The target is Four helix bundle protein, a bacterial protein, and the binder is a nanobody; residues are numbered sequentially along each chain.

Target sequence: MKRQSDENNPVLTKSYDFALKIIEVYKILSDNKEYVLSKQVLRSGTSIGANVEEGIGGHTLRDFAAKFSIAYKEARESKYWLRLLRDSNYLKPEIANTRINDCEELIRLIGAILRTTKQKIADEEKKKNTKNTE
Starting nanobody, the first reference: EVQLVESGGGLVQTGGSLRLSCTASGSISSFILMGWYRQVPGTQYELVAGIILGSITFYEDSVKGRFTISRDNAKNTLYLQMNSLKPEDTGMYYCAGDSRSGSSSSWGQGTQVTVSS

Predicted complex (target, then binder):
């Protein structure tokens, strides 16, 4: 059963678009012979959407929460690398700041989804514990 | 750990062609990035060509139109077709791969390419 069209699901759309933009950042950095930080941001930036996809494709709330927790951590890591690249002058501020803003939007969106999901898990665990004690 | 082994280097005249191969001991599908790097001893190595997420290719400006990177997942092999070779292409060529979960790159031992006038 599909809860929402993939085209209309903001976390899917935004994380995929972010991954494409990070690939372009990687190409810019590679052209300038930066091969260390560029690999780090490539890995973390493309992992956000990969984990979102795996979470949505899963069948349990716990698997969904686990995958989105990883996506959240990858988003925060990506922001860290982008700030380093900007502040070290490897990436122009206008490019880096736009990517940082995109990343912050993902952090907020994934964070909100996680808060709702964790509350639902807690509610389901409370129902199980009430039945067992009865 | 995936091991990478390069082959196909050699001596060739200006204008000639070579095809480099990089064979992996395991599946290359887990690499988010694979590429060919080259180095003249005592200098910084440079990325010559790469494949991102198994399909998105990119090239250093000086080799665009002359070099083609490709891979064959069934053979766990990465290729670099080098055409219209120039003396400036001389160097040690390394295959490297980076996985999503790995902390460091996997590198081959290198294969020498020498382009003579």
């Amino acid at each position: 059963m599909k809860r929402q069209s993939d085209e209309n699901n903001p976390v899917l759309t935004k994380s995929y678009d972010f991954a494409l933009k990070i690939i372009e950042v990687y190409k810019i950095l590679s052209d300038n012979k930066e091969y260390v930080l560029s690999k780090q941001v490539l890995r973390s930036g493309t992992s956000i959407g990969a984990n979102v996809e795996e979470g949505i494709g899963g069948h349990t709330l716990r698997d969904f929460a686990a995958k989105f927790s990883i996506a959240y951590k990858e988003a925060r890591e990506s922001k860290y690398w982008l700030r380093l690249l900007r502040d070290s002058n490897y990436l122009k501020p206008e490019i880096a700041n736009t990517r940082i803003n995109d990343c912050e939007e993902l952090i907020r969106l994934i964070g909100a989804i996680l808060r709702t999901t964790k509350q639902k898990i807690a509610d389901e665990e409370k129902k199980k514990n009430t039945k067992n004690t009865e | 750990e995936v091991q990478l082994v390069e082959s196909g280097g050699g001596l060739v005249q200006t204008g000639g062609s070579l095809r480099l191969s990089c064979t992996a001991s395991g599946s290359i599908s887990s690499f988010i990035l694979m590429g060919w790097y080259r180095q003249v001893p005592g200098t910084q190595y440079e990325l010559v060509a790469g494949i991102i997420l198994g399909s998105i290719t990119f090239y250093e400006d000086s080799v665009k139109g002359r070099f083609t990177i490709s891979r064959d997942n069934a053979k766990n092999t990465l290729y670099l077709q080098m055409n219209s070779l120039k003396p400036e292409d001389t160097g040690m060529y390394y295959c490297a791969g980076d996985s999503r979960s790995g902390s460091s790159s996997s590198w081959g031992q290198g294969t020498q390419v020498t382009v003579s006038s």

Every structure and every binding outcome below is computed; no laboratory affinity measurement supports any of them.

Is the pair of replacements S101D and S105T, both in CDR3, deleterious to binding of the target? In the reference, S101 has no lasting contact with the target, while S105 hydrogen-bonds to target K39.

Result: No, it is predicted to be neutral, so the reference stays. T105 keeps the hydrogen bond to target K39, and D101 still finds no lasting partner. I32 also reaches target L42. Serine and threonine both carry a hydroxyl, which probably explains why so little changes at 105.

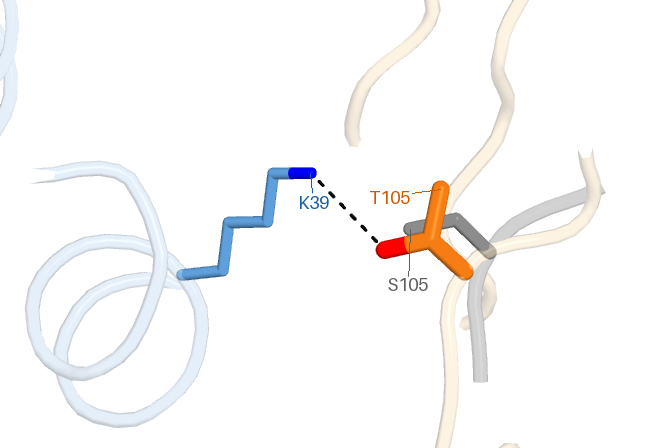
Close-up of S105T beside target K39, with the old side chain gray, the new one orange and the target's residues blue. Here and below, any dashes link polar atoms that lie close in one sampled model; some don't hold up in repeat predictions, and the text doesn't count them.

What's the likely effect of F58L in CDR2 together with R100N in CDR3? F58 lies against target Y26. R100 hydrogen-bonds to target T46 and S47 and rests on S47.

Result: Likely a loss in binding, by prediction, and the reference stays. L58 touches target Y26 and K27, but N100 only grazes R43. The shorter, uncharged N100 may give up useful polar contacts, though the pair doesn't show which replacement costs more.

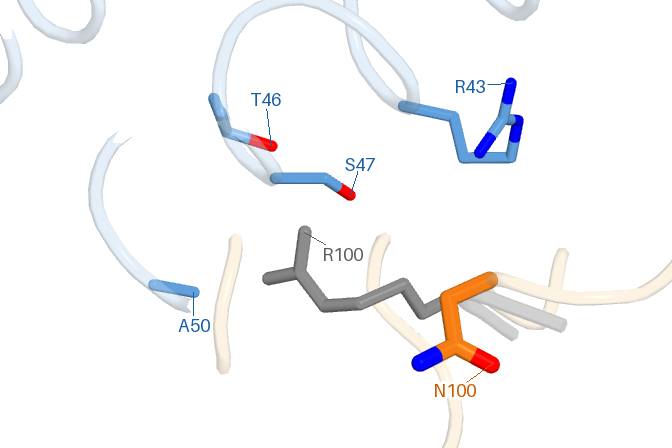
Close-up of R100N, with target R43, T46 and S47 nearby.

How would F58T, again paired with R100N, change the binder's engagement with the target? The starting contacts are the same: F58 against target Y26, and R100 bonded to target T46 and S47.

Result: It is expected to leave engagement unchanged, and the reference stays. T58 merely brushes target K27, and N100 skims R43 and S47. Since R100N is shared with the previous design, the difference between the two comes down to position 58, where T is predicted to do better than L. The contacts don't explain that, because L58 touches more of the target.

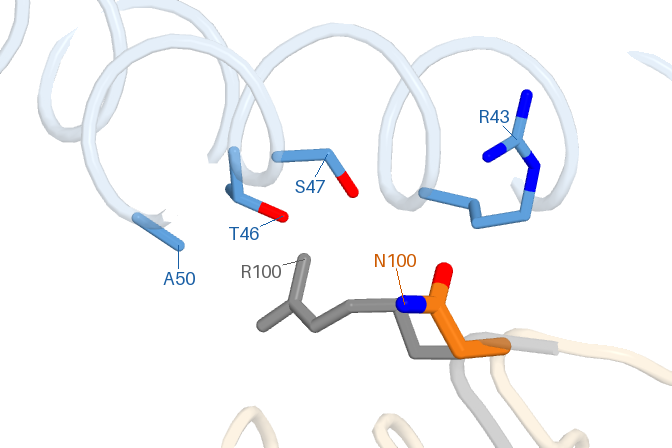
Close-up of R100N in the design that also carries F58T, showing target R43, T46 and S47.

Is I52S in CDR2, combined with R100M in CDR3, deleterious to binding of the target? I52 sits in a greasy spot against target I23, Y26 and L42, while R100 bonds to target T46 and S47.

Result: Yes, strongly deleterious by prediction, and the reference stays. The model no longer places the binder reliably, so there are no new contacts to read. A likely reason is that small, polar S52 can't fill the space I52 fills among hydrophobic neighbors, though R100M may share the blame.

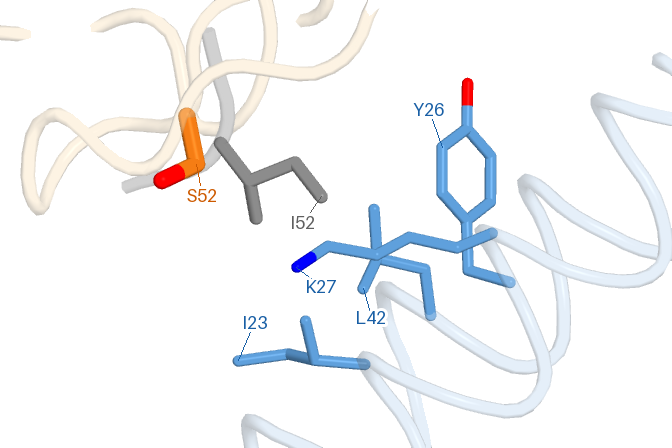
Close-up of I52S, laid onto the earlier design's pose, with target I23, Y26, K27 and L42.

What's the likely effect of F58H in CDR2 with S101D in CDR3? F58 rests against target Y26, and S101 has no lasting contact.

Result: Likely a gain in binding, as modelled, so both replacements carry forward into a new reference. H58 lies against target K27 and hydrogen-bonds to D31, D101 lightly touches R43, and L53 now reaches I23. The S105 hydrogen bond to K39 is lost. A polar ring probably suits the charged surroundings of 58 better than a purely greasy one, but D101 may contribute too.

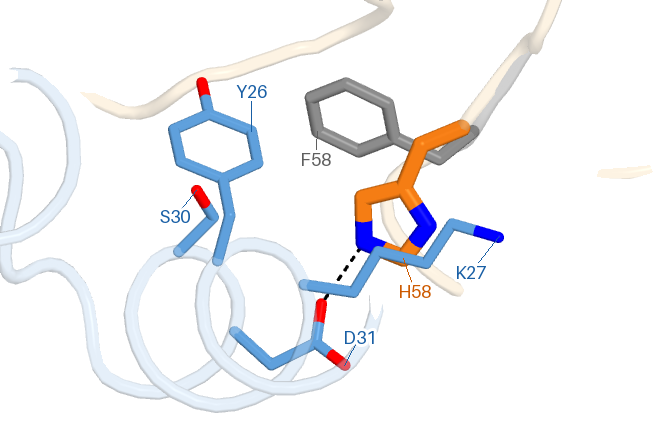
Close-up of F58H, with target Y26, K27, S30 and D31.

How would L33Y in CDR1 and I52E in CDR2 change the binder's engagement with the target? In the new reference, L33 lies against target Y26 and K39, and I52 against target I23, Y26, K27 and L42.

Result: They are predicted to weaken it greatly, and the reference stays. No dependable placement emerges, so the new contacts can't be described. Putting a charged E52 where I52 met target I23 and L42 is a plausible cause; the bulkier, more polar Y33 could add to it.

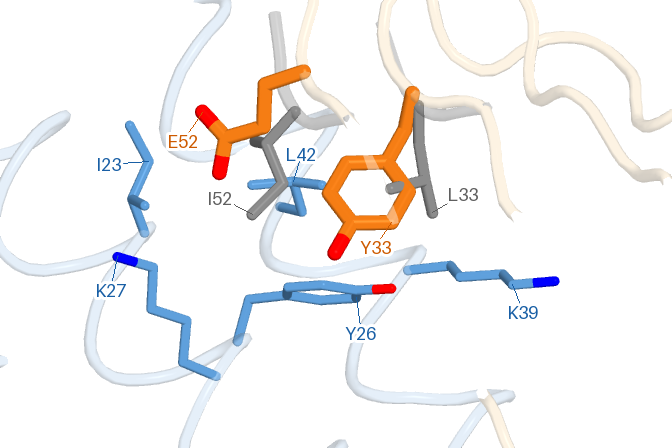
Close-up of I52E and L33Y, laid onto the earlier design's pose, with target I23, Y26, K27, K39 and L42.

Is L33I in CDR1, made with R100G in CDR3, deleterious to binding of the target? L33 touches target Y26 and K39, and R100 hydrogen-bonds to target S47.

Result: Yes, by a wide margin in the prediction, and the reference stays. Again the binder has no trustworthy placement. G100 has no side chain with which to replace the bond to target S47, while I33 is as greasy as L33 but shaped differently. Which of the two matters more is unresolved.

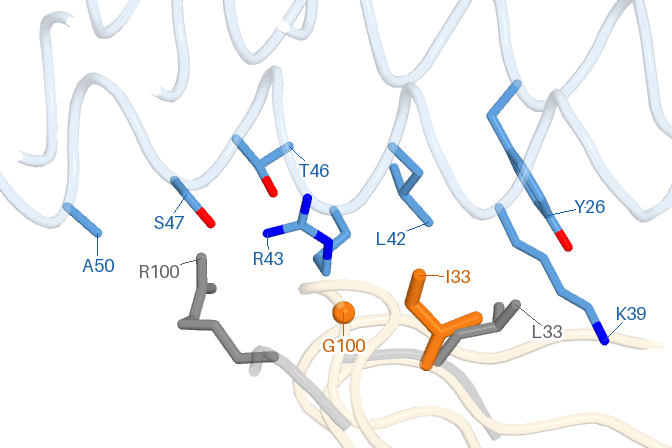
Close-up of L33I and R100G, laid onto the earlier design's pose, with target Y26, K39, L42, R43 and S47.

What's the likely effect of L53I in CDR2 plus R100E in CDR3? L53 rests against target I23 and T46, and R100 hydrogen-bonds to target S47.

Result: Likely a loss in binding, according to the model, and the reference stays. I53 keeps both of its neighbors, whereas E100 drops the bond to target S47 and only grazes R43. The lost polar contact is one possible reason, but the pair leaves the cause open.

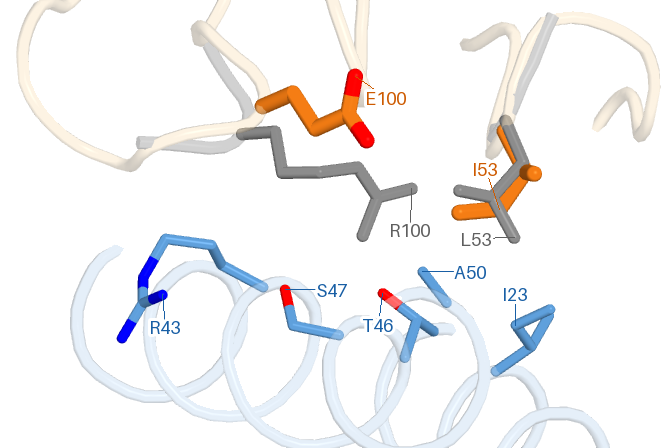
Close-up of L53I and R100E, with target I23, R43, T46 and S47.

How would I32F in CDR1, with S105T in CDR3, change the binder's engagement with the target? I32 lies against target L42 and R43. S105 sits at the edge of target K39 without bonding to it.

Result: They are expected to strengthen engagement, and both carry forward into a new reference. F32 covers the same two target residues, and T105 hydrogen-bonds to K39, while L53 loses its contact with I23. The larger aromatic ring may cover L42 and R43 more fully, but the restored bond at 105 could also help.

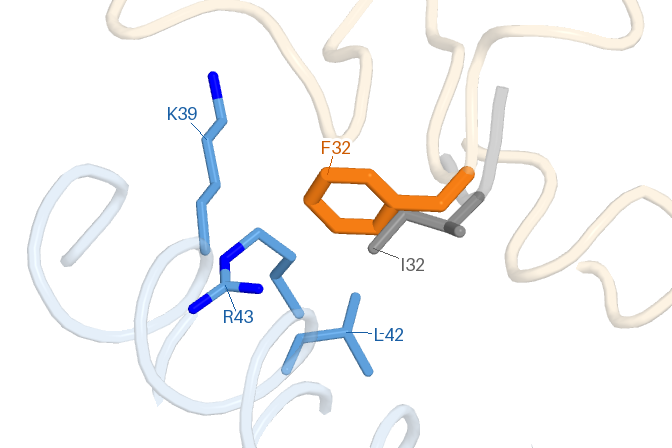
Close-up of I32F, with target K39, L42 and R43.

Is the pair R100E and S104D, both in CDR3, deleterious to binding of the target? In the updated reference, R100 merely skims target R43 and S47, and S104 has no lasting contact.

Result: No, it is neutral by prediction, and the reference stays. E100 now forms a salt bridge with target R43 and hydrogen-bonds to S47; D104 touches nothing lasting. Opposite charges make the E100 contact sensible, yet it brings no predicted gain, and the contacts don't show why.

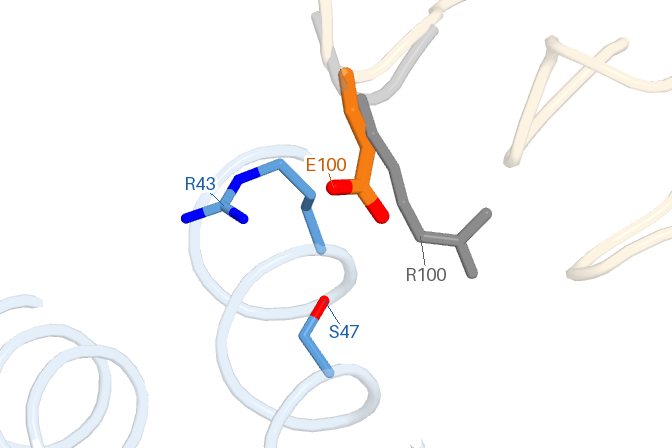
Close-up of R100E, with target R43 and S47.

What's the likely effect of F32L in CDR1 with L53I in CDR2? F32 lies against target L42 and R43, and L53 against target T46.

Result: Likely a loss in binding, as computed, and the reference stays. L32 meets the same target residues, and I53 even adds I23 to T46. However, T105 loses its hydrogen bond to target K39. L32 is smaller than F32 and lacks its aromatic ring, which may weaken the cover over L42 and R43.

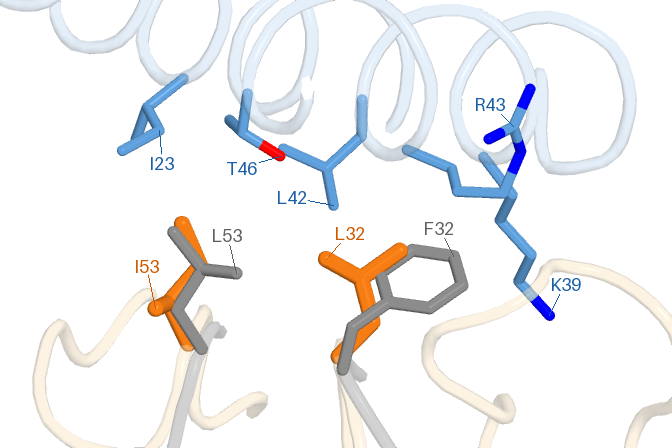
Close-up of F32L and L53I, with target I23, K39, L42, R43 and T46.

How would F32R in CDR1 and I56V in CDR2 change the binder's engagement with the target? F32 covers target L42 and R43, while I56 only grazes target I23 and K27.

Result: They are predicted to weaken it severely, and the reference stays. R32 keeps target R43 but loses L42. L33 also lets go of L42, and T105 drops its bond to K39. V56 grazes the same residues as before, so the likelier culprit is R32, which sets a positive charge against positively charged R43.

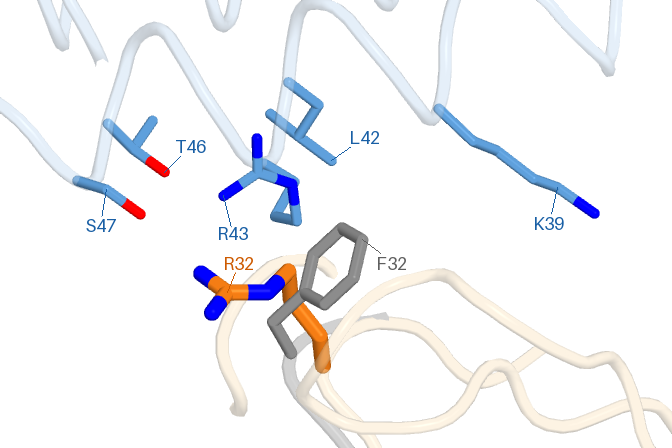
Close-up of F32R, with target K39, L42, R43, T46 and S47.

Is D98S, combined with R100S, deleterious to binding of the target? Both positions are in CDR3. D98 forms a salt bridge with target K39, and R100 brushes target R43 and S47.

Result: Yes, the predicted drop is large, and the reference stays. The model can't settle on a placement. S98 has no negative charge to pair with target K39, which is the most plausible reason, since R100 was making only light contact here.

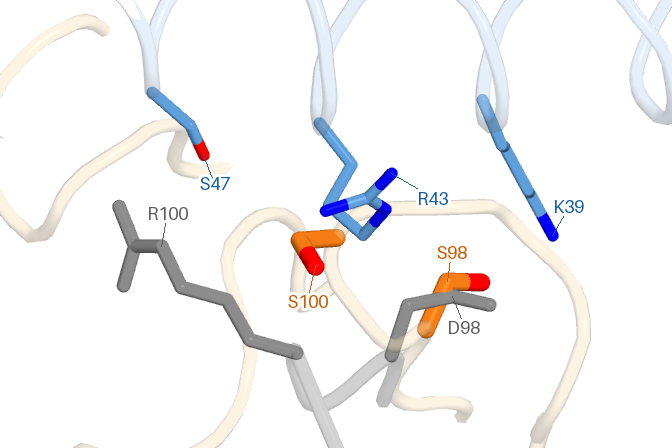
Close-up of R100S and D98S, laid onto the earlier design's pose, with target K39, R43 and S47.

What's the likely effect of F32L and L33F, neighbors in CDR1? F32 lies against target L42 and R43, and L33 against target Y26, K39 and L42.

Result: Likely a severe loss in binding, if the prediction holds, and the reference stays. L32 still meets L42 and R43, but F33 no longer reaches L42, and T105 loses its bond to target K39. The bulkier F33 may fit poorly in the space that L33 occupies, so an aromatic ring doesn't appear interchangeable between these two positions.

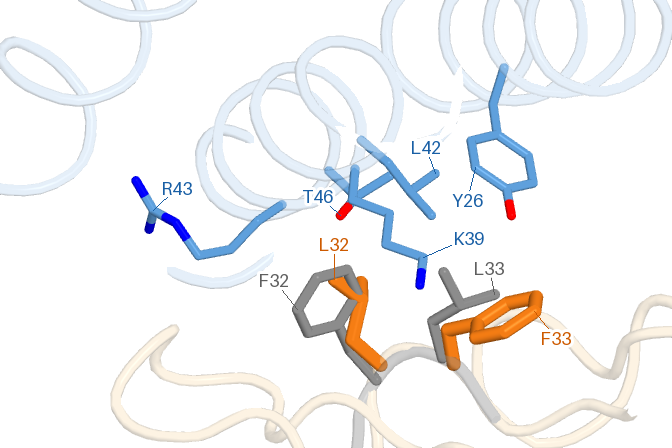
Close-up of F32L and L33F, with target Y26, K39, L42, R43 and T46.

How would L33V in CDR1 with L53G in CDR2 change the binder's engagement with the target? L33 touches target Y26, K39 and L42, and L53 rests against target T46.

Result: They are expected to weaken it, and the reference stays. V33 holds on to L42 alone, and G53 has no lasting contact. Framework residue Q44 also loses target K33. Both new side chains are smaller, so lost greasy surface is a reasonable explanation, shared between them.

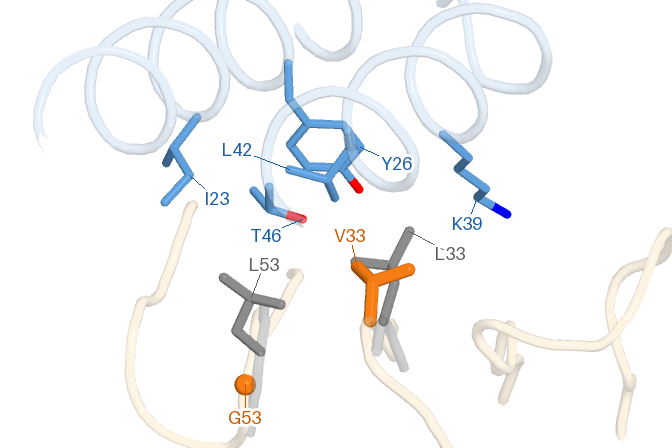
Close-up of L33V and L53G, with target I23, Y26, K39, L42 and T46.

Is F32L in CDR1, paired with D98Y in CDR3, deleterious to binding of the target? F32 covers target L42 and R43, and D98 holds its salt bridge with target K39.

Result: Yes, heavily so in the model, and the reference stays. No reliable placement is found. Y98 is bulky and uncharged, so it can't replace the charge pairing with target K39; losing the F32 ring may add to the harm.

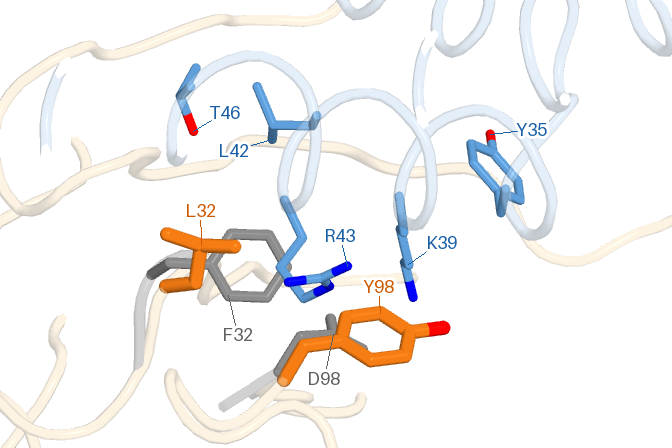
Close-up of D98Y and F32L, laid onto the earlier design's pose, with target Y35, K39, L42, R43 and T46.

What's the likely effect of F32M and L33M, side by side in CDR1? F32 rests on target L42 and R43, and L33 on target Y26, K39 and L42.

Result: Likely a loss in binding, by prediction, and the reference stays. M32 still meets L42 and R43, but M33 keeps only Y26. Methionine is greasy but flexible and not aromatic, so it may be a poorer substitute at both positions; their separate costs are unknown.

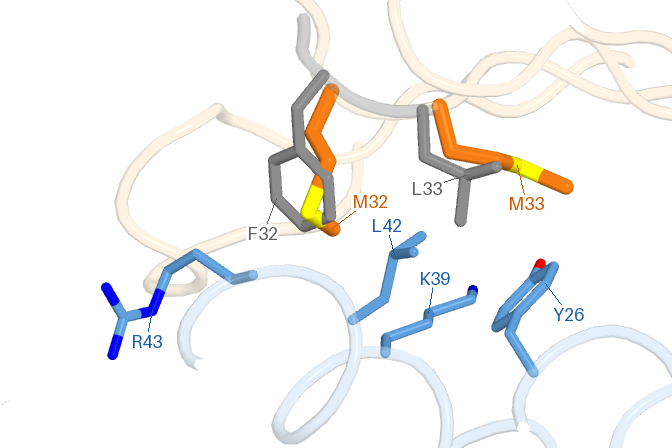
Close-up of F32M and L33M, with target Y26, K39, L42 and R43.

How would L53H in CDR2 and D98Y in CDR3 change the binder's engagement with the target? L53 lies against target T46, and D98 pairs with target K39.

Result: They are predicted to weaken it drastically, and the reference stays. The binder again lacks a dependable placement. Loss of the negative charge facing target K39 is the likeliest reason, although H53 can't be cleared.

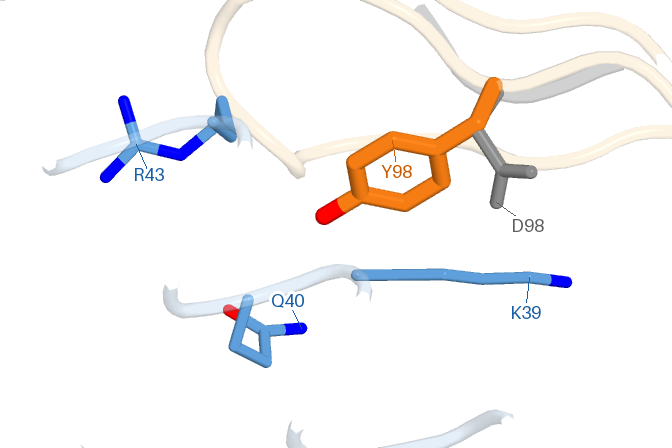
Close-up of D98Y, laid onto the earlier design's pose, with target K39, Q40 and R43.

The last reference is therefore the overall best. It carries I32F, F58H, S101D and S105T, and is predicted to bind far better than the starting nanobody.

Final design: EVQLVESGGGLVQTGGSLRLSCTASGSISSFFLMGWYRQVPGTQYELVAGIILGSITHYEDSVKGRFTISRDNAKNTLYLQMNSLKPEDTGMYYCAGDSRDGSSTSWGQGTQVTVSS

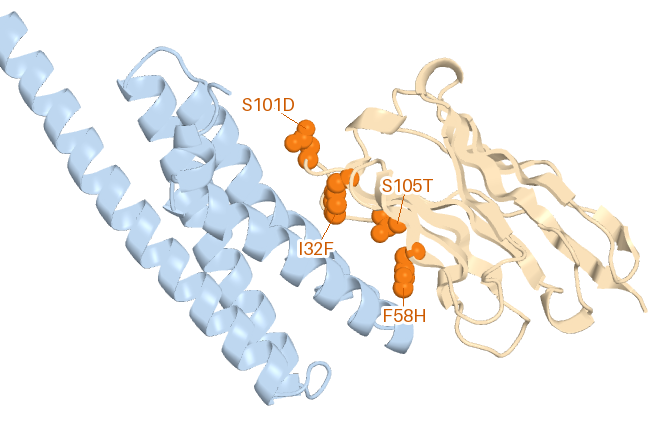
The whole final complex, with the target pale blue, the binder pale orange and the side chains that differ from the start shown as orange spheres.

What does this target want from a binder? The predictions favor a greasy patch built from CDR1 and CDR2, facing target I23, Y26 and L42. At 32, an aromatic F is favored: the design that introduced it gained, and every design that replaced it with L, M or R lost, though always with a second replacement present. At 33, L is favored over Y, I, F, V and M, with the same caution. At 52, keep I; designs with S or E there fell far. At 53, L is the safer choice, but its own weight is never isolated.

Charge matters beside that patch. D98 faces target K39, and every design that removed this acid was predicted to fall sharply, so keep it negative. At 58, polar H suits target K27 and D31, and L looks like a poor choice. At 105, a small hydroxyl side chain, S or T, can bond to target K39.

Position 100 looks more forgiving: N and E each appear in a neutral design, so its contacts seem less decisive. Framework residues Y37, Q44, Y45, E46 and L47 also line the modelled interface, around target K33, Y35 and K39. They were never varied, so keeping them is prudent rather than proven. Above all, avoid polar or charged side chains at 52, positive charge at 32, and the loss of the acid at 98.